Interviewer: The target is ubiquitin-like protein 5 from Chromadorea: MASQTQGIQQLLAAEKRAAEKINEARKRKNQHLSPSEASKPLFSDRFRRVPKPVKMIEVTVNDRLGKKVRVKCNPNDTIGDLKKLIAAQTGTRHEKIVLKKWYVIYKDHITLMDYEIHDGFNFELYYQ

The starting nanobody, numbered sequentially, is: EVQLVESGGGLVQAGGSLRLSCVASGILFRDYANAWYRQPPGNERDWVATILGSRTQYADSVKGRFTVSRDNAKNTLYLQMNSLEPEDTATYYCWDEYYGIWGQGTLVTVSS

The predicted pose of the binder on its target:
């Protein structure tokens, strides 16, 4: 009851953070239309989304048949990236995979970090 | 025509090593996951290893002994198998996530 409402709020916050990052990247792309080849920090800012090395995390994915799959991933991975790893480990195609928790569906372009997914998190796996 | 062709299988004594190759044609091993699977005689096909970009993951039974890698210039996926055990005896298959296709397989037999 309260946990489902909290989960929905967490997902909405994650989607807002992802939308803000996309908008900021778009703004920086437009500013870069007049590039400066003289500044290495400006070049680094153009690719600012290249993250520092971060500690890998492990998530679990349970399907409706009770099969449990453990997957190591990077917090900077998108849900789409995670689906590719899951697909490889289950012998399926990533486009047929839907990751859920309670009543919410995780969106492909949002990172695990933005969803605040941490080590030990468990996804529900569905196929479409 | 998209296809995957495995090679490098054979007979090896326990404790030995083999390197399997999987050459892809009609596709590039870039933005999608690739995997090795194996099917022991009379059993189901089991996942062995995955590669996506620089990421590798391994089944518990092969960790520390097997290494998956990919050479994009040769469009080839590899599986280095060390410290082989009789339980590693199986037909090994390459799998591509984007097209959802399997190779023909290459037989590995580990004798005691």
């Amino acid at each position: 009851m309260a946990s489902q409402t909290q989960g929905i709020q967490q997902l909405l916050a994650a989607e807002k953070r992802a939308a803000e990052k996309i908008n900021e990247a778009r703004k920086r792309k437009n500013q870069h239309l007049s590039p400066s080849e003289a500044s290495k920090p400006l070049f680094s800012d153009r690719f600012r989304r290249v993250p520092k090395p971060v500690k890998m995390i492990e998530v679990t994915v349970n399907d409706r048949l009770g099969k449990k799959v453990r997957v190591k991933c990077n917090p900077n991975d998108t849900i789409g990236d995670l689906k590719k790893l899951i697909a490889a480990q289950t012998g399926t195609r990533h486009e047929k995979i839907v990751l859920k928790k309670w009543y919410v569906i995780y969106k492909d372009h949002i990172t695990l970090m933005d969803y605040e997914i941490h080590d030990g998190f468990n996804f529900e796996l569905y196929y479409q | 025509e998209v296809q995957l062709v495995e090679s490098g299988g054979g007979l090896v004594q326990a404790g030995g090593s083999l390197r399997l190759s999987c050459v892809a044609s009609g596709i590039l091993f870039r933005d999608y996951a690739n995997a090795w699977y194996r099917q022991p005689p009379g059993n189901e096909r089991d996942w062995v290893a995955t590669i996506l970009g620089s990421r590798t993951q391994y089944a518990d039974s092969v960790k520390g002994r097997f290494t998956v890698s990919r050479d994009n210039a040769k469009n080839t996926l590899y599986l280095q198998m060390n410290s082989l055990e009789p339980e590693d005896t199986a037909t090994y298959y390459c799998w591509d996530e984007y097209y959802g296709i399997w190779g023909q397989g290459t037989l590995v037999t580990v004798s005691s």

Designer: Every structure and effect on binding here comes from computation rather than experiment.

Interviewer: How does the first trial, W95F+E97I, affect the thermodynamic favourability of binding?

Designer: It is predicted to go up, making this the parent. In CDR3, Phe95 keeps the tryptophan's contacts with target Gly91 and Thr92 but leaves Ala88. Ile97, like the glutamate, touches target Ala87 and hydrogen-bonds to His94, and it adds packing against Lys84 and Ala88. A nonpolar side chain plausibly suits those helical alanines, though neither substitution is tested alone.

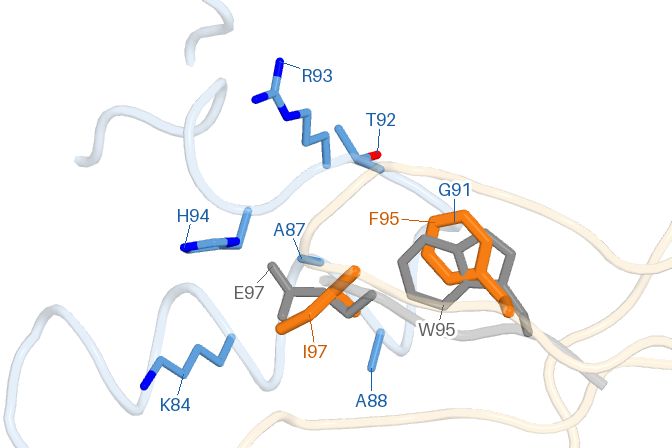
W95F+E97I is shown with old side chains gray, new ones orange, and target residues including Ala88, Gly91 and His94 blue. Only one of the repeated predictions is pictured each time, with dashes for its possible hydrogen bonds; a bond that most other predictions lack is treated as absent in the text.

Interviewer: With Q57L+F95A+G100S, would the binder hold on more firmly?

Designer: No, it is expected to hold far less firmly. In the parent, CDR2's Gln57 hydrogen-bonds to the target's Lys72 backbone, Phe95 covers target Gly91 and Thr92, and CDR3's Gly100 grazes target Arg93. Leucine's side chain cannot form that bond and alanine has no ring, but without a reliable pose these are inferences.

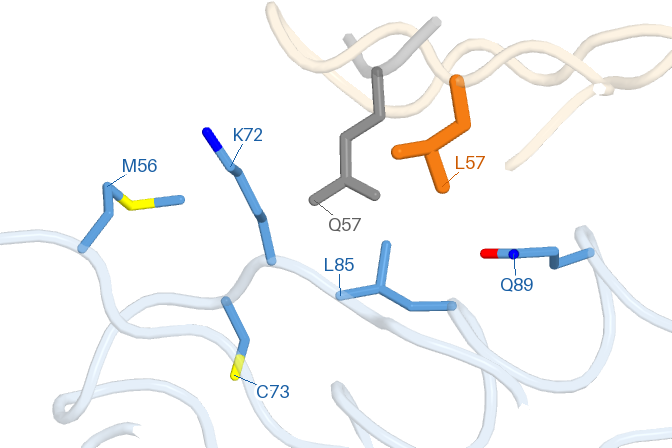
Q57L is shown near target Met56, Lys72 and Leu85.

Interviewer: Describe the predicted binding consequence of A35H+F95Y.

Designer: Decline. It is large, and the variant cannot be placed with confidence. CDR1's Ala35 sits against target Ala88, where histidine may not fit, while tyrosine adds a hydroxyl to the ring beside target Gly91. Either could be responsible.

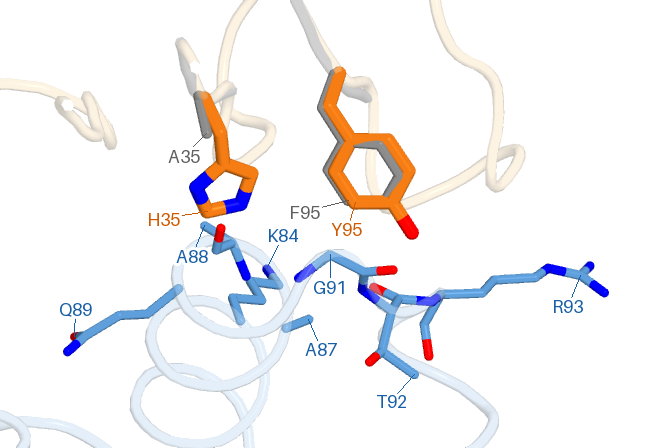
A35H+F95Y is laid onto the parent's pose near target Ala88, Gly91 and Thr92.

Interviewer: Does F95Q sacrifice binding strength?

Designer: Yes, predicted strength falls sharply, and no dependable pose emerges. This substitution stands alone, so position 95 matters. A flexible, polar amide is probably a poor replacement for a flat ring against the target's Gly91 and Thr92 loop.

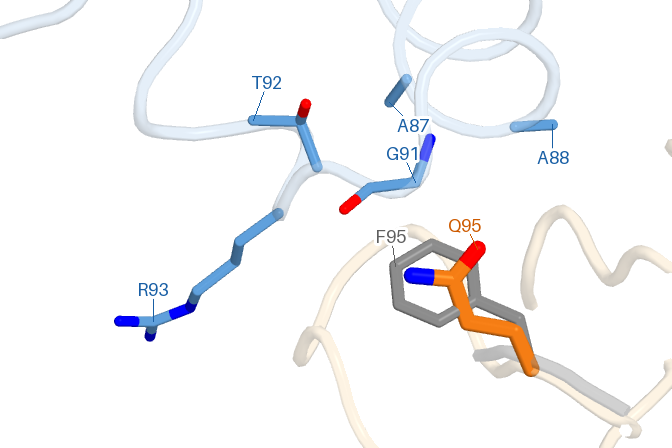
F95Q is overlaid on the parent's pose beside target Gly91 and Thr92.

Interviewer: What happens to the favourability of binding with Q57Y+G100Y?

Designer: It goes down in the prediction. Tyr57 gives up glutamine's bond to the target's Lys72 backbone, adding contacts with Met56, Cys73 and Leu85 and a hydrogen bond to Asp77. Tyr100 lies along target Gly91 to Arg93 and bonds to the Gly91 backbone. Meanwhile, binder Ala35 loses target Ala88, and binder Phe95 loses target Thr92. The losses may outweigh the gains, but the contacts do not settle it.

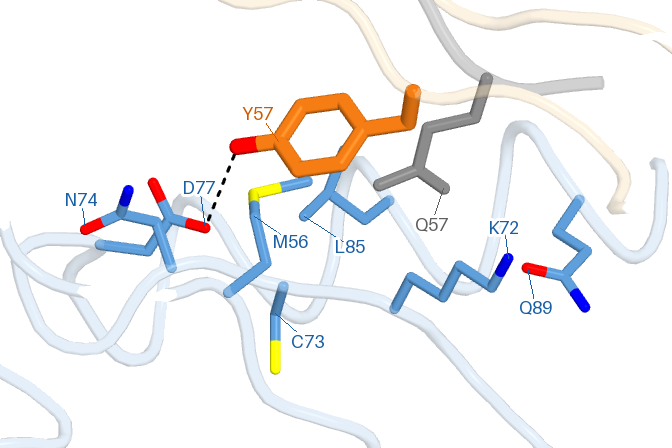
Q57Y is shown among target Met56, Lys72, Cys73, Asp77 and Leu85.

Interviewer: Would R55D+I97L+Y98V give a firmer hold?

Designer: No, the modelled hold is much weaker, with no trustworthy pose. CDR2's Arg55 forms a salt bridge with target Asp77, which aspartate would probably repel. The other substitutions reshape two CDR3 side chains resting on target His94, so the blame cannot be assigned.

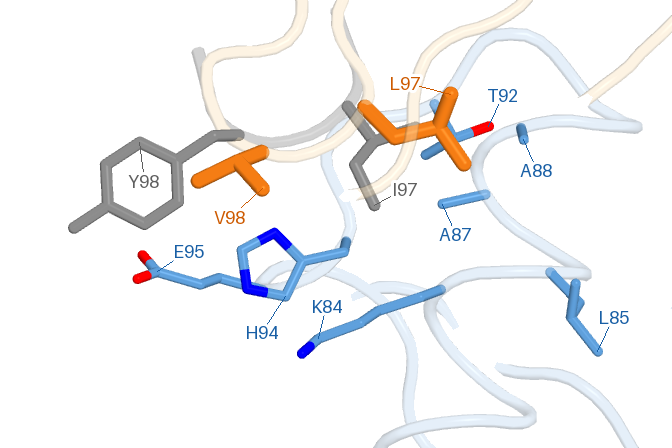
I97L+Y98V is laid onto the parent's pose near target Lys84, Ala87 and His94.

Interviewer: What is predicted for binding with A35D+R55L?

Designer: Decline, and a steep one, leaving the binder's placement uncertain. Leu55 cannot keep the salt bridge to target Asp77, and Asp35 may bury a charge against target Ala88, where the parent offers just a methyl group.

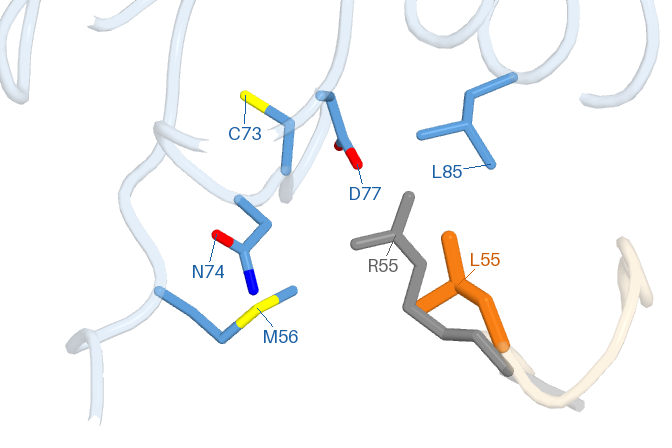
R55L is overlaid on the parent's pose near target Met56, Asp77 and Leu85.

Interviewer: Does Q57P+F95L+Y99L cost binding strength?

Designer: Yes, a great deal is predicted to go, and no convincing pose remains. Pro57 lacks the amide that bonds to target Lys72 and may distort the binder's backbone. Leu95 removes the ring beside target Gly91. CDR3's Tyr99 only brushes target Arg93, so I suspect the other two changes, although none is isolated.

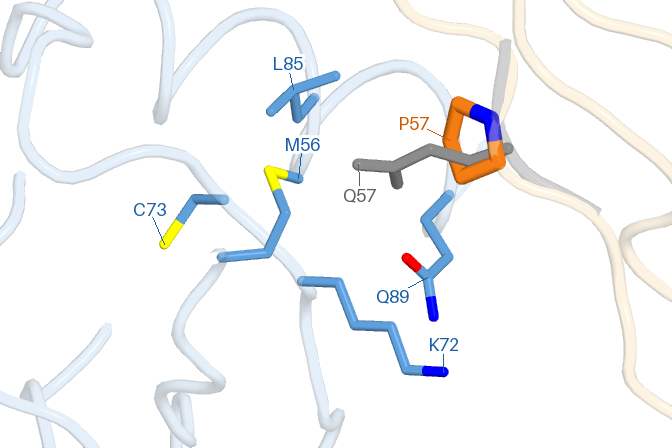
Q57P is laid onto the parent's pose near target Lys72 and Cys73.

Interviewer: How does R55Y+I97S affect the favourability of binding?

Designer: The computed favourability goes up, and this becomes the parent. Tyr55 trades the salt bridge for packing on target Met56 and Leu85 and a bond to the Lys72 backbone. The smaller Ser97 stops packing on target Lys84 and His94 but retains Ala87, Ala88 and the backbone bond with His94. In CDR1, Tyr32 now rests on target Lys84 and His94, and binder Asp31 bonds through its backbone to that lysine.

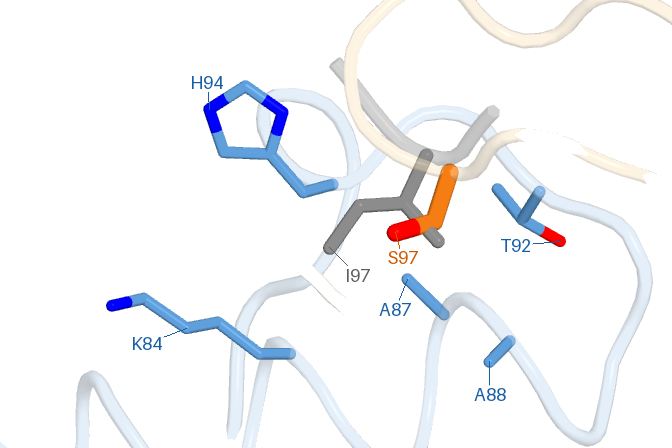
I97S is shown with target Lys84, Ala87, Ala88 and His94.

Interviewer: With the reversal Y55R, would the binder hold more firmly?

Designer: Yes, more firmly by prediction, so this is the new parent. Arg55 gives up tyrosine's contacts and regains the salt bridge with target Asp77, suggesting that charge pairing is worth more here. This design differs from the first trial's only by I97S, so the preceding gain appears to come from serine, despite the tyrosine.

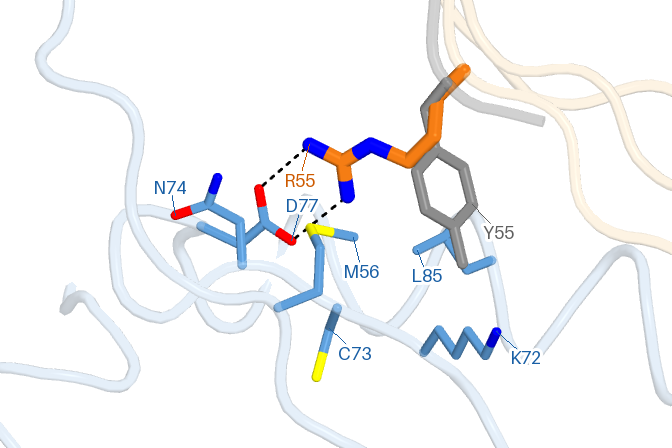
Y55R is shown near target Met56, Lys72, Asp77 and Leu85.

Interviewer: Give me a verdict on the expected effect of A33P+S97I+G100Y on binding.

Designer: Improvement. All three are carried forward. In CDR1, Ala33 hardly reaches the target, whereas Pro33 nestles against its Lys84 and Leu85. Tyr100 fills space that glycine leaves empty, bonding to the target's Gly91 backbone and lying against Thr92 and Arg93. Ile97 regains target Lys84 but loses the backbone bond with His94. Broader coverage of helix and loop may explain the gain. Still, serine beats isoleucine in the earlier setting, and G100Y loses when paired with Q57Y, so the credit belongs to the combination.

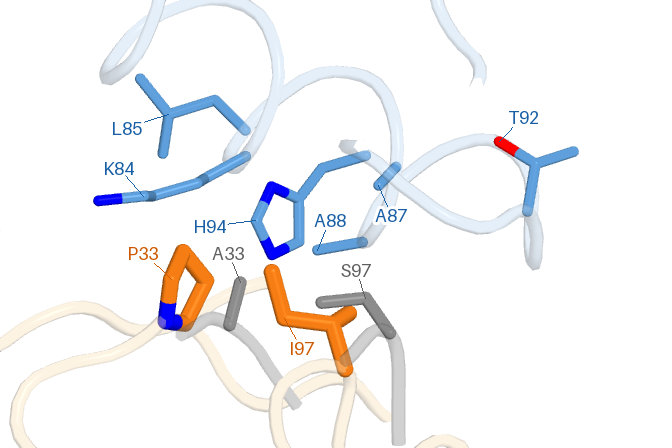
A33P+S97I is shown with target Lys84, Leu85, Ala87 and Ala88.

Interviewer: Is binding strength sacrificed with Y32E+Y100D?

Designer: Yes, the predicted loss is large. Glu32 makes a salt bridge with target Lys84, and Asp100 makes one with target Arg93. However, the tyrosines' contacts with target His94, Thr92 and the Gly91 backbone disappear. Charged groups are costly to strip of water, and these pairs apparently cannot repay the lost aromatic packing.

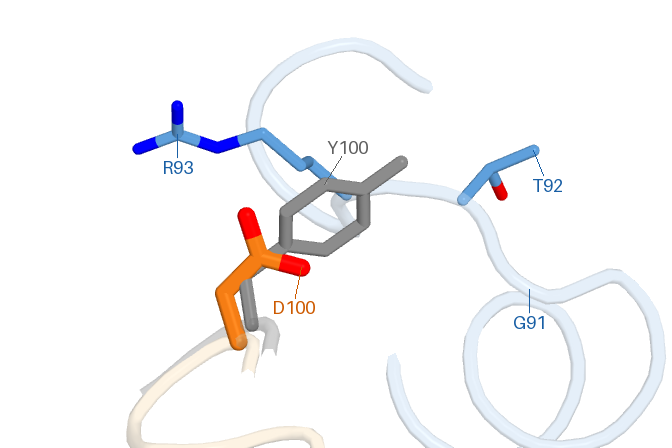
Y100D is shown beside target Gly91, Thr92 and Arg93.

Interviewer: Which way does T50L+L52R move the favourability of binding?

Designer: Far down, according to the prediction, with no reliable pose. In the parent's CDR2, Thr50 only skims target Ala88 and Gln89, and Leu52 skims target Leu85. Light contact need not mean spare room: larger side chains may crowd the helix, and arginine could be repelled by target Lys84.

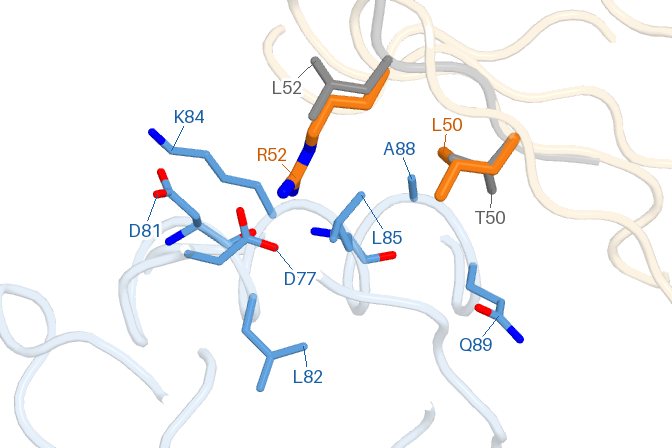
T50L+L52R is laid onto the parent's pose near target Lys84, Leu85, Ala88 and Gln89.

Interviewer: Would the binder grip more firmly with R55T+I97M?

Designer: No, the computed grip is far weaker. Thr55 touches target Leu85 but offers Asp77 only a hydrogen bond. Met97 keeps isoleucine's contacts and adds target His94. Elsewhere, binder Thr50 and Leu52 gain contacts, while Pro33, Ala35 and Tyr37 lose some on the target helix. The missing salt bridge may contribute, as may that rearrangement.

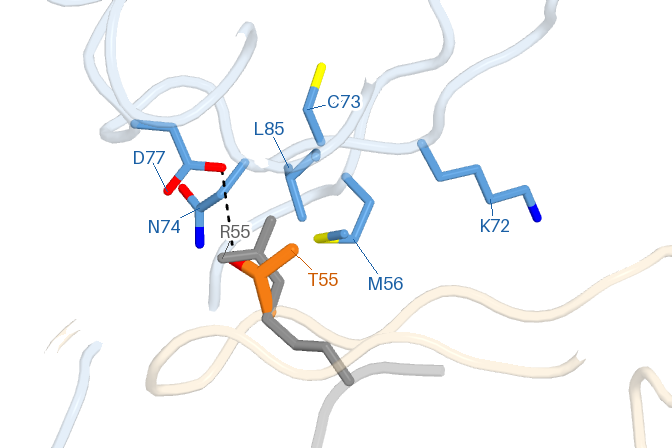
R55T is shown near target Asp77 and Leu85.

Interviewer: Sum up the modelled binding effect of Q57V.

Designer: Decline. In this parent, Gln57 bonds to the backbone of target Arg70 and Lys72 and lies against Val71 and Lys72. Valine keeps only the packing on Lys72. That strand's backbone seems to need a polar partner long enough to reach it.

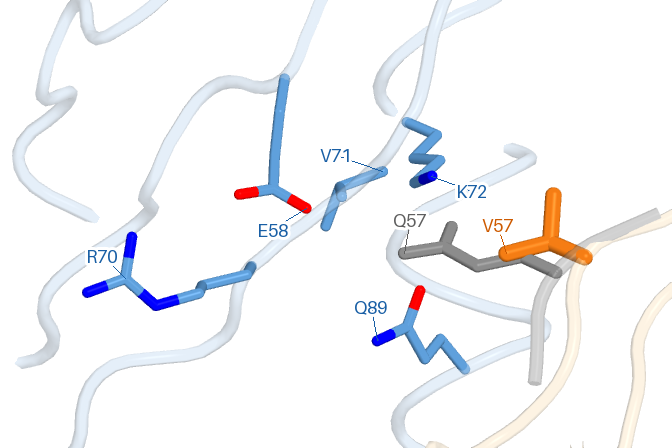
Q57V is shown beside target Arg70, Val71 and Lys72.

Interviewer: Does F95V give up binding strength?

Designer: Yes, expected strength drops greatly. The parent's Phe95 presses on target Ala88 and Gly91, while valine makes no lasting contact. Framework Trp102 also loses its contact with target Gly91. Being hydrophobic appears insufficient here without the ring's reach.

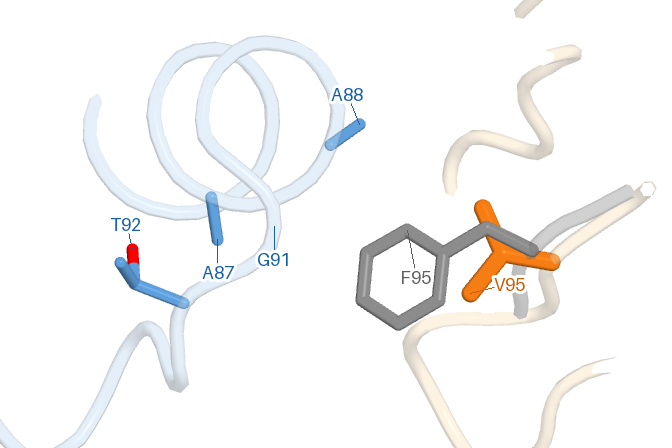
F95V is shown with target Ala87, Ala88, Gly91 and Thr92.

Interviewer: Which design is best overall?

Designer: It carries A33P+W95F+E97I+G100Y and is predicted to bind far better than the start, with a confidently modelled interface. Its sequence is: EVQLVESGGGLVQAGGSLRLSCVASGILFRDYPNAWYRQPPGNERDWVATILGSRTQYADSVKGRFTVSRDNAKNTLYLQMNSLEPEDTATYYCFDIYYYIWGQGTLVTVSS

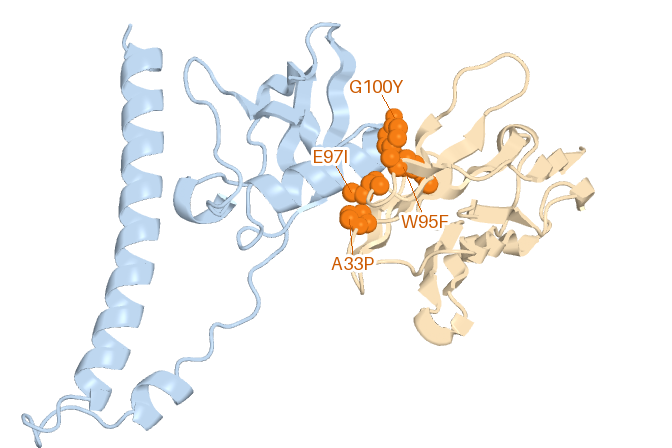
The whole final complex is shown with the target pale blue, the binder pale orange and side chains that differ from the start as orange spheres.

Interviewer: What does this target want from a binder?

Designer: The predictions favour close, largely nonpolar packing along the target's helix and loop from Lys84 to His94. On the binder, that means phenylalanine at 95 and, judging from combined substitutions, tyrosines at 32 and 100, proline at 33 and a small alanine at 35. Position 97 accepts serine or isoleucine. Framework Tyr37 bonds to the target backbone from Ala88 to Gly91, and framework Trp47 and Trp102 add packing, though none of these is varied.

In CDR2, they favour two polar anchors: Arg55 for target Asp77, and Gln57 for the backbone of target Arg70 and Lys72. They disfavour removing either anchor or the ring at 95. On the less direct evidence of combinations, they also disfavour bulk or charge at 35, 50 and 52, and trading the tyrosines at 32 and 100 for acidic residues, even where salt bridges form.